Shaping a minibinder against a bacterial antitoxin

A lone tryptophan sits on a helix of this target, the antitoxin component of a bacterial toxin-antitoxin system. It belongs to a largely hydrophobic site that also holds a tyrosine, a phenylalanine, several leucines and a few charged residues.

The target sequence was: MNINKAVDKFYESKKLAEIADSPVSALQGLSEGDADLLQKAFNVKTVRDLASLKYVKWAQSIVALADTEQ

The starting 90-residue minibinder was: SNKEEAHELFEEIAKVRLKIKDDDDGDDEEEEEEFEELADEVIEEAEEFAEKNPEFKSVVKAAKSMKGQSPRVRLGLLLGGVILILLKNQ

Modelled complex:
């Protein structure tokens, strides 16, 4: 294992984990108002919560399947 | 703009879904009928937006096919689709 590679991957993983624990408003495209509604409607606070939201996963799956029906 | 329309649709769907959640008075049959009508209205608005956003069209079709399911679930699916649009249109 290249030790420099291992350190770089650890550094990237740490930064991504910090983003995942950030409020959803840290993502471009979601306003503070959107984030407030997400918290109230689904108890979604962080990027991690949003990525785990079943309705988002369902929508992604539907789109993926629709793309294969050509 | 498409981004502004997506935000407006998101807010509308979320507010309607929250209204359903806040009604705990116990007349479930009458409540269900009122919220089915609200969900249908929101879905019709979502169809207009879907004409501009083909991938969202598939989500709207799924929500329409779920007529007879809980309005809360159908609106949840629509919210999931609009969230994807908002994140894509950065």
């Amino acid at each position: 294992m290249n030790i420099n590679k291992a350190v770089d991957k650890f550094y990237e993983s740490k930064k991504l984990a910090e983003i995942a624990d950030s409020p959803v408003s840290a993502l471009q495209g979601l306003s503070e108002g959107d984030a407030d509604l997400l918290q109230k409607a689904f108890n979604v606070k962080t990027v991690r919560d949003l990525a785990s939201l079943k309705y988002v996963k369902w929508a992604q799956s539907i789109v993926a399947l629709a793309d294969t029906e050509q | 703009s498409n981004k502004e329309e997506a935000h407006e649709l998101f807010e509308e769907i979320a507010k309607v879904r929250l209204k359903i959640k806040d009604d705990d008075d116990g007349d479930d049959e009458e409540e269900e009928e009122e919220f089915e009508e609200l969900a249908d209205e929101v879905i019709e608005e979502a169809e207009e937006f879907a004409e501009k956003n083909p991938e969202f069209k598939s989500v709207v079709k799924a929500a329409k096919s779920m007529k007879g399911q809980s309005p809360r679930v159908r609106l949840g699916l629509l919210l999931g689709g609009v969230i994807l649009i908002l994140l894509k249109n950065q």

Every complex described here was modelled, and every binding outcome is a prediction, with nothing measured.

The binder met the target mainly through two helices. On helix 1, F10, A14, R17 and L18 covered the target from D34 to F42. On helix 4, V73, L77 and L84 lay along the target helix bearing W58, while L86 and L87 reached the target's L30 loop. Each mutant was built on the best binder so far, called the template, and compared with it. All mutations were in the binder.

The first mutant combined V73->Y, G80->D and Q90->F. V73 had rested on target W58, G80 had grazed Y55, V56 and A59, and Q90 had hydrogen-bonded to the backbone of Q28. It ranked far lower and gave no reliable pose. Burying an aspartate among nonpolar groups at position 80 is one plausible cause.

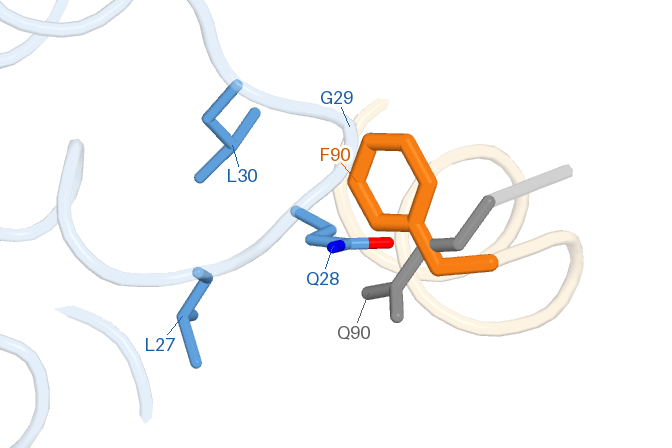
Q90->F overlaid on the earlier pose near target L27, Q28, G29 and L30, with the old side chain gray, the new one orange and target residues blue. These views use one predicted model apiece and draw its polar contacts as dashes; the text goes by what most predictions agree on, which may be fewer bonds.

R17->N came with G81->M. The arginine had lain against target F42 and hydrogen-bonded to Y55 and the A41 backbone, while G81 had brushed A59. The pair was predicted to bind worse, and its placement was uncertain. Asparagine was probably too short to replace the arginine's contacts.

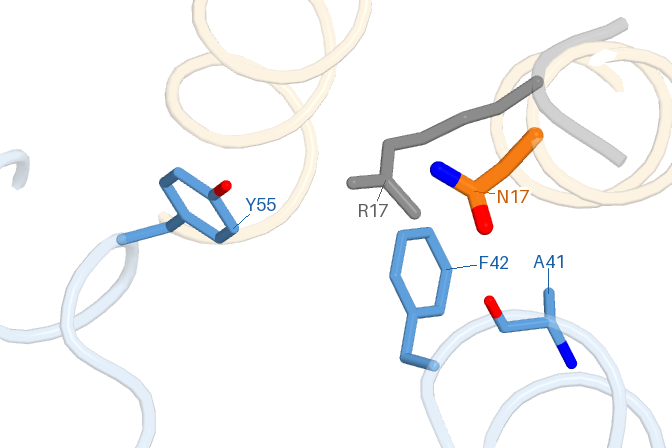
R17->N beside target A41, F42 and Y55.

R17->Y replaced the same arginine, and Q90->N shortened the glutamine that touched target Q28. This mutant outperformed the template in silico and took its place. Y17 lay against target A41 and F42, N90 had no lasting contact, and binder K21 gained a hydrogen bond to the target's K40 backbone. An aromatic ring may suit this nonpolar patch, although neither mutation was tested alone.

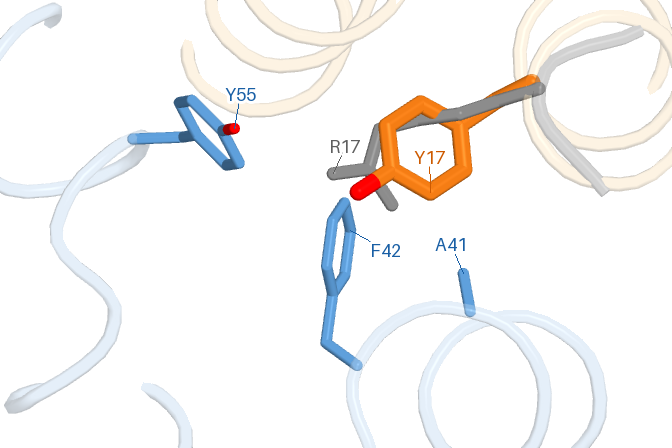
R17->Y with target A41, F42 and Y55.

G76->A and G81->Y added side chains where glycines had skimmed the target, the former at F42 and Y55 and the latter at A59. The modelled interaction got weaker. A76 now pressed on target F42 and Y55, and Y81 on A59 and V63, but binder V73, I83 and L84 lost their respective contacts with W58, V56 and A59. The added bulk may have shifted helix 4.

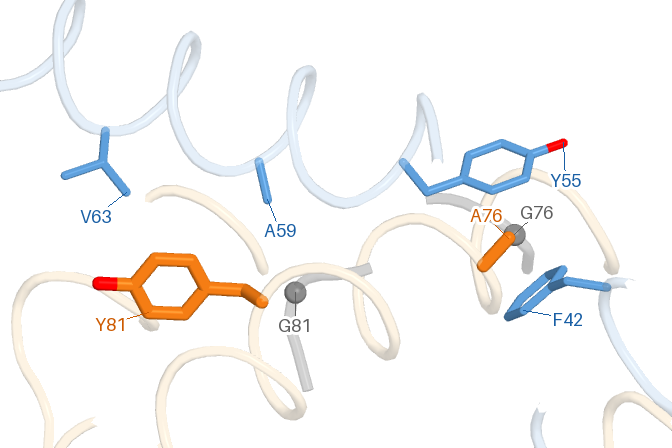
G76->A and G81->Y among target F42, Y55, A59 and V63.

Another glycine pair, G76->N and G80->N, changed positions that both lightly touched target Y55. The mutant ranked far lower, with no dependable pose. There was probably little room here for amides, and few partners for their hydrogen bonds.

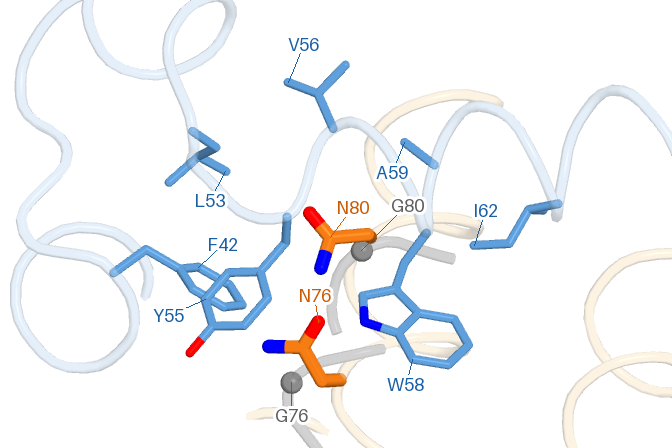
G80->N and G76->N facing target F42, Y55, V56 and A59.

L18->S, I83->W and N89->T came together. L18 had covered target K40 and A41, I83 had nestled against L50 and V56, and N89 had no regular partner. Predicted binding was much worse, and the complex could not be modelled with confidence. Tryptophan may have been too large for the isoleucine's space.

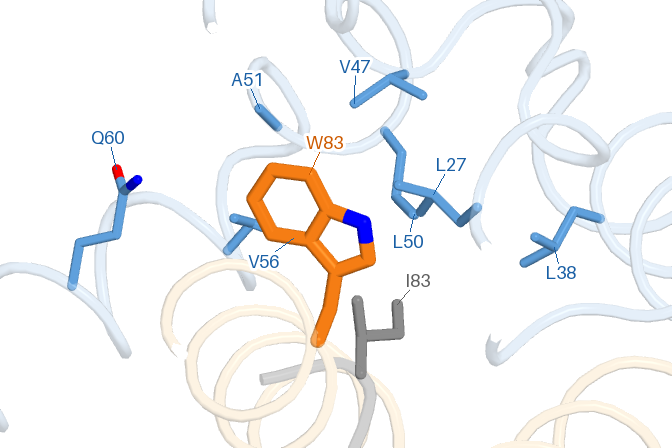
I83->W amid target L27, L38, L50 and V56.

The next mutant carried E11->D, Y17->H and L86->A. E11 had touched target L37 near the like-charged D34, Y17 had covered A41 and F42, and L86 had met L30. It underperformed by a wide margin in silico and lacked a trustworthy pose. It plausibly gave up hydrophobic surface on both helices while keeping the charge repulsion.

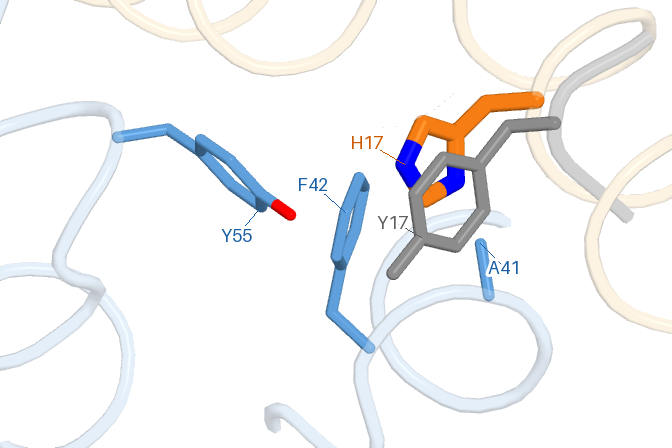
Y17->H near target A41, F42 and Y55.

S58->W, L84->Y and N89->F introduced aromatic rings. S58 had grazed target I62 and A66, L84 had sat on A59 and Q60, and N89 had been free. The modelled interaction became far weaker. The new tryptophan reached target A66 and F89 found no partner, while Y84 traded the leucine's contacts for V63. Binder E55 also came close to target D67, so lost packing and repulsion may both have contributed.

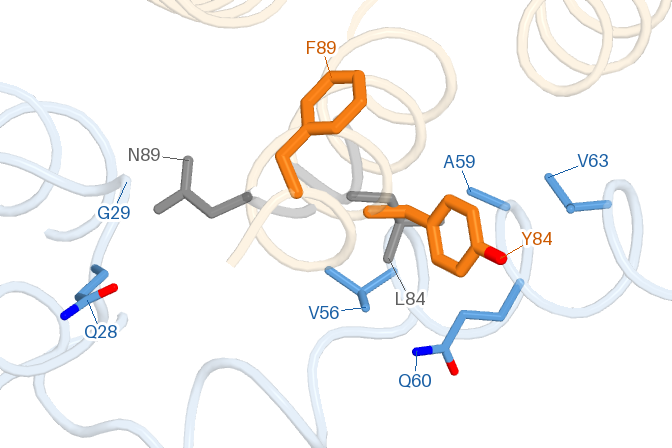
L84->Y and N89->F with target Q28, G29, A59, Q60 and V63.

F10->M, Y17->W and G80->I altered the ring lying on target D34, L37 and L38, the ring on A41 and F42, and the glycine beside Y55. This mutant ranked far below the template. No clear pose emerged, but crowding by a branched side chain at position 80 is a reasonable suspect.

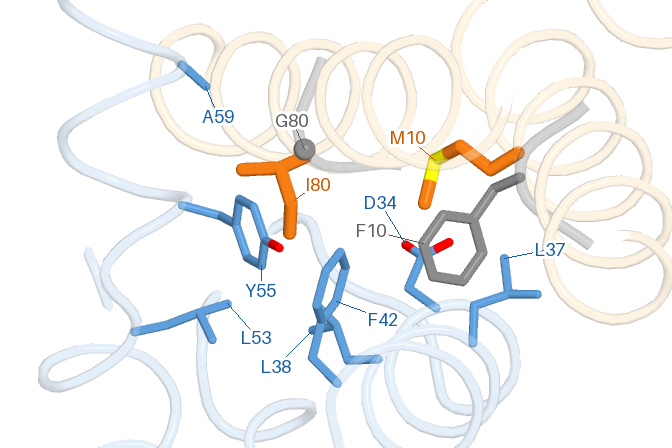
G80->I and F10->M with target D34, L37, L38, Y55 and A59.

E11->A, Y17->N and L18->A trimmed helix 1 residues that had collectively covered target L37, K40, A41 and F42. The result was predicted to bind much worse. Both alanines hardly reached the target, and N17 kept only F42. New contacts from binder K15 and R72 apparently could not make up for the thinner packing.

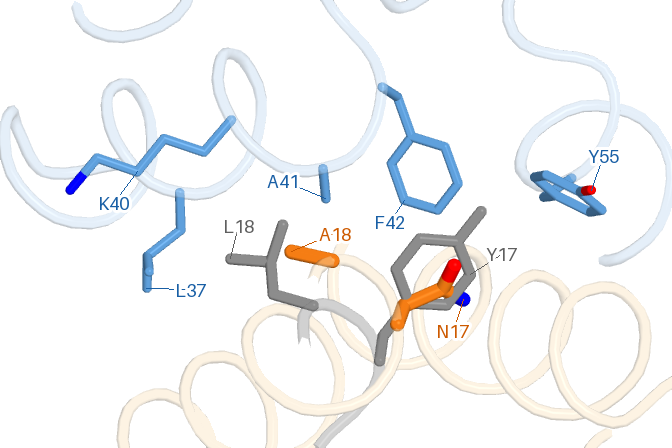
L18->A and Y17->N opposite target L37, K40, A41, F42 and Y55.

S58->W was paired with V73->W, replacing the serine near target I62 and A66 and the valine on target W58. The mutant ranked lower. Binder W58 touched target A66, and W73 lay against target Y55 and W58. These added contacts do not explain the decline.

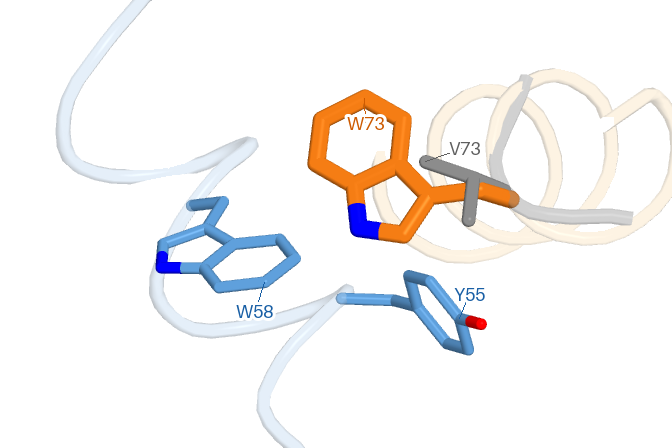
V73->W beside target Y55 and W58.

L18->Y, L77->Y and L84->N replaced three leucines. L18 had met target K40 and A41, L77 had fitted against W58, A59 and I62, and L84 had touched A59 and Q60. The mutant underperformed heavily in silico, leaving its pose unresolved. A bulky ring at 77 and a polar group at 84 could each have disturbed the hydrophobic fit.

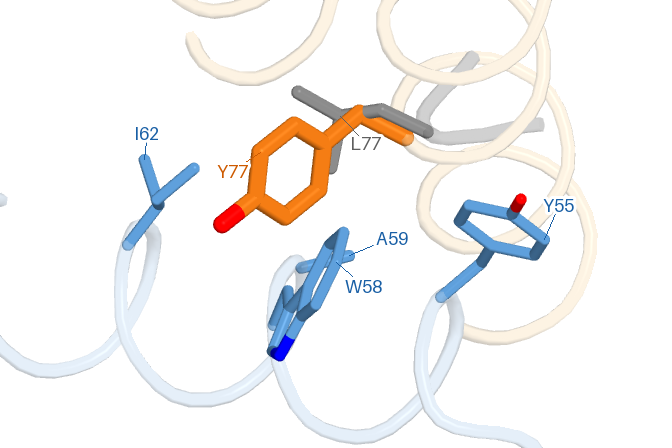
L77->Y among target Y55, W58, A59 and I62.

V73->I enlarged the valine on target W58, and N89->L changed a residue without a steady partner. The ranking was essentially unchanged, so the template stayed. I73 still rested on W58 and L89 remained unengaged, which suggests the extra carbon had little to do.

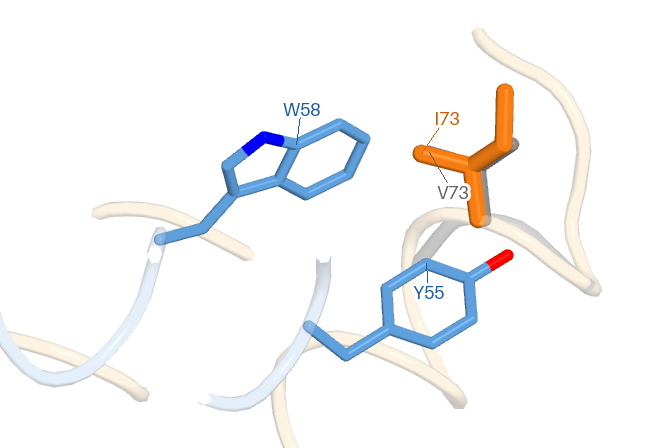
V73->I next to target Y55 and W58.

Y17->N, E55->R and L77->I followed. Y17 had covered target A41 and F42, E55 had brushed V63, and L77 had lain against W58, A59 and I62. The modelled interaction weakened greatly, and no reliable pose was found. Every mutant with N17 had fallen behind, making the loss of a large side chain there a likely contributor.

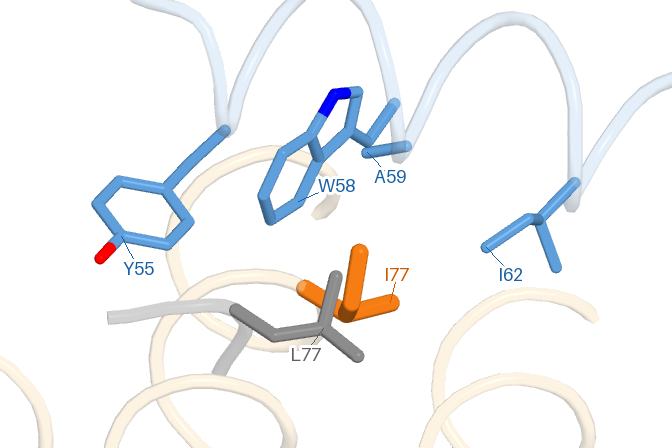
L77->I with target Y55, W58, A59 and I62.

K3->Y and L18->Q changed a lysine that grazed target G29 and the leucine on K40 and A41. Predicted binding stayed about level, and neither was kept. Y3 hydrogen-bonded to the target's G29 backbone, while Q18 held K40 but lost A41. Small gains and losses may have cancelled.

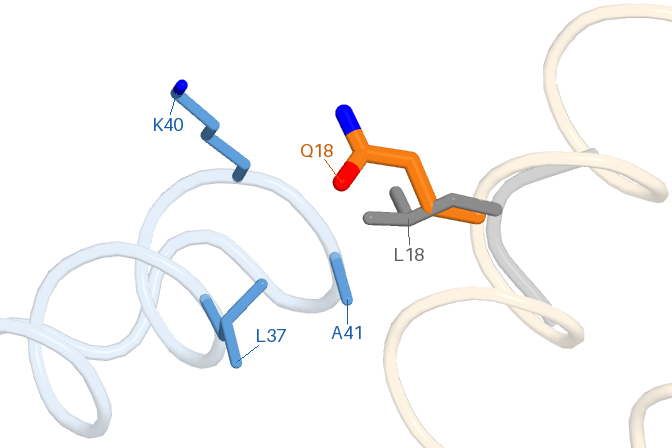
L18->Q near target L37, K40 and A41.

K21->R and I83->V altered the lysine bonded to the target's K40 backbone and the isoleucine on L50 and V56. The mutant ranked alongside the template without replacing it. R21 preserved the hydrogen bond and V83 retained target L50, so both conservative changes seemed tolerated.

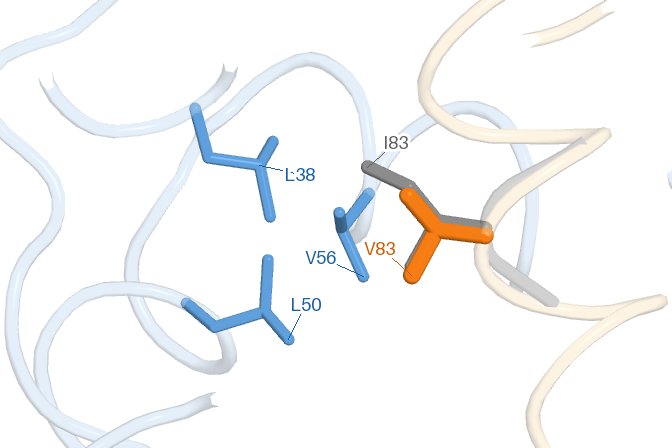
I83->V with target L38, L50 and V56.

E11->A, V73->D and L86->I changed the glutamate near target D34 and L37, the valine on W58, and the leucine on L30. This mutant was predicted to bind better and became the template. D73 formed a salt bridge with target K54 and a hydrogen bond to Y55, while resting against Y55 and W58. A11 and I86 made only glancing contact, and binder I83 shifted from target L50 and V56 to L30. The new polar pairing and relief of the repulsion with D34 probably helped, though their shares cannot be separated.

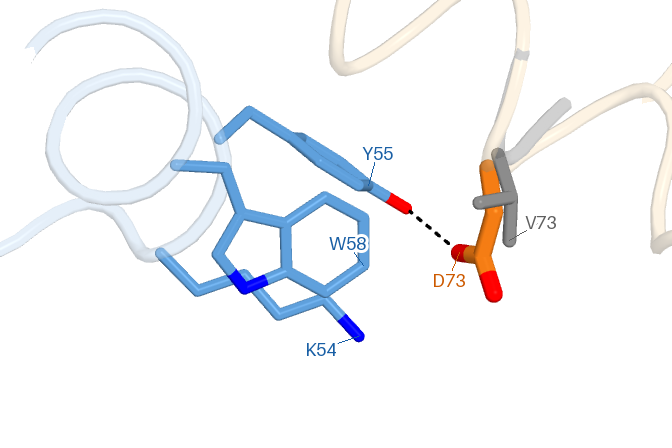
V73->D beside target K54, Y55 and W58.

K15->E and K52->R replaced two lysines with no consistent target contact. The modelled interaction was much the same, and the template was retained. E15 just brushed target L37 and R52 found no partner, so both were probably too peripheral to matter.

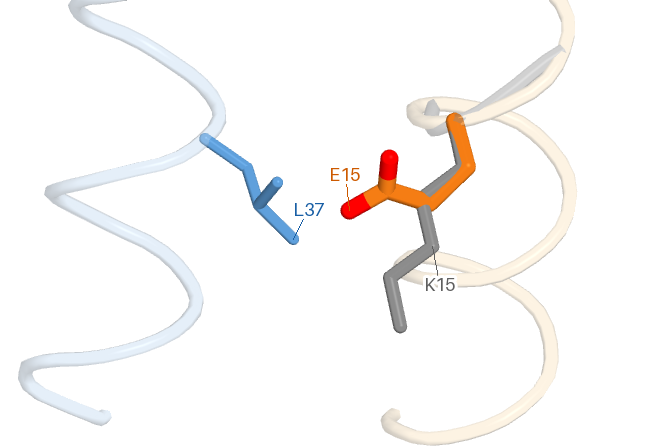
K15->E near target L37.

K15->E also appeared with V42->L and G80->A. Of the old residues, only G80 had touched the target, lightly, at Y55, V56 and A59. The mutant ranked far lower. A80 pressed against target Y55 and V56, while binder L84 lost A59 and Q60. Even a methyl group may have propped the helices apart, although L42 could have altered the binder's own packing.

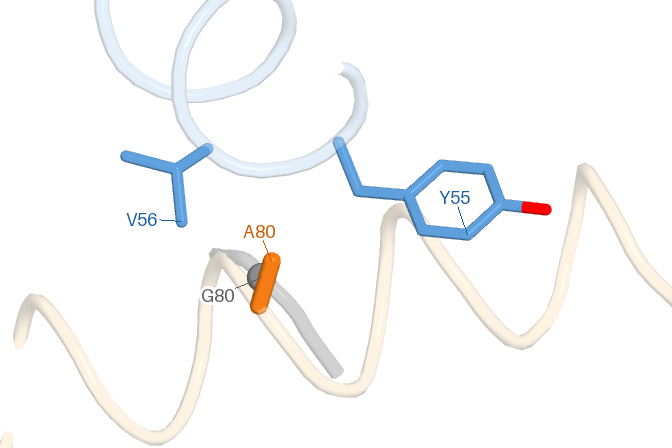
G80->A facing target Y55 and V56.

The best design overall carried R17->Y, Q90->N, E11->A, V73->D and L86->I. It ranked far higher than the start and had a confidently predicted interface, which included a salt bridge from binder K88 to target D67.

Its sequence was: SNKEEAHELFAEIAKVYLKIKDDDDGDDEEEEEEFEELADEVIEEAEEFAEKNPEFKSVVKAAKSMKGQSPRDRLGLLLGGVILIILKNN

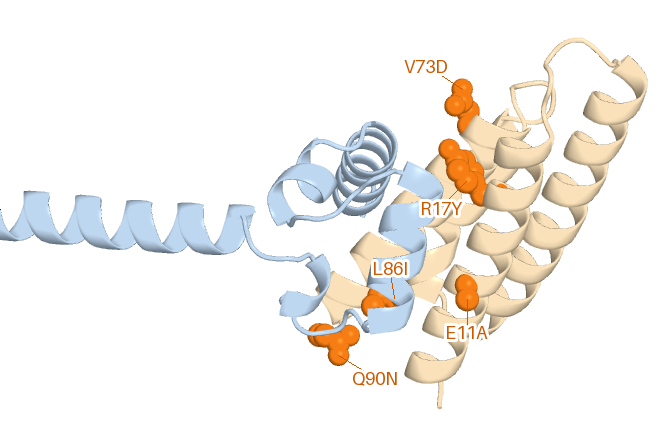
The final complex, with the target pale blue, the binder pale orange and side chains that differ from the start as orange spheres.

For this target, the predictions favored a close hydrophobic fit edged with matched polar groups. On binder helix 1, that meant F10 against target L37 and L38, tyrosine at 17 against A41 and F42, a leucine-sized residue at 18, and lysine or arginine at 21 to reach the K40 backbone. An uncharged residue at 11 may be preferable near target D34. On helix 4, they favored leucines at 77 and 84 along the target's W58 helix, a modest aliphatic residue at 83, and aspartate at 73 facing K54 and Y55. Binder L79 and L87, never varied, completed the packing on target F42, L27 and L30.

The predictions also favored keeping glycine at binder position 80, since every mutant that filled that space ranked far lower. Other choices to avoid were asparagine at 17, side chains at 76 and 81, and large rings at 73, 77, 83 or 84, though each of these warnings rests on mutations made in combination.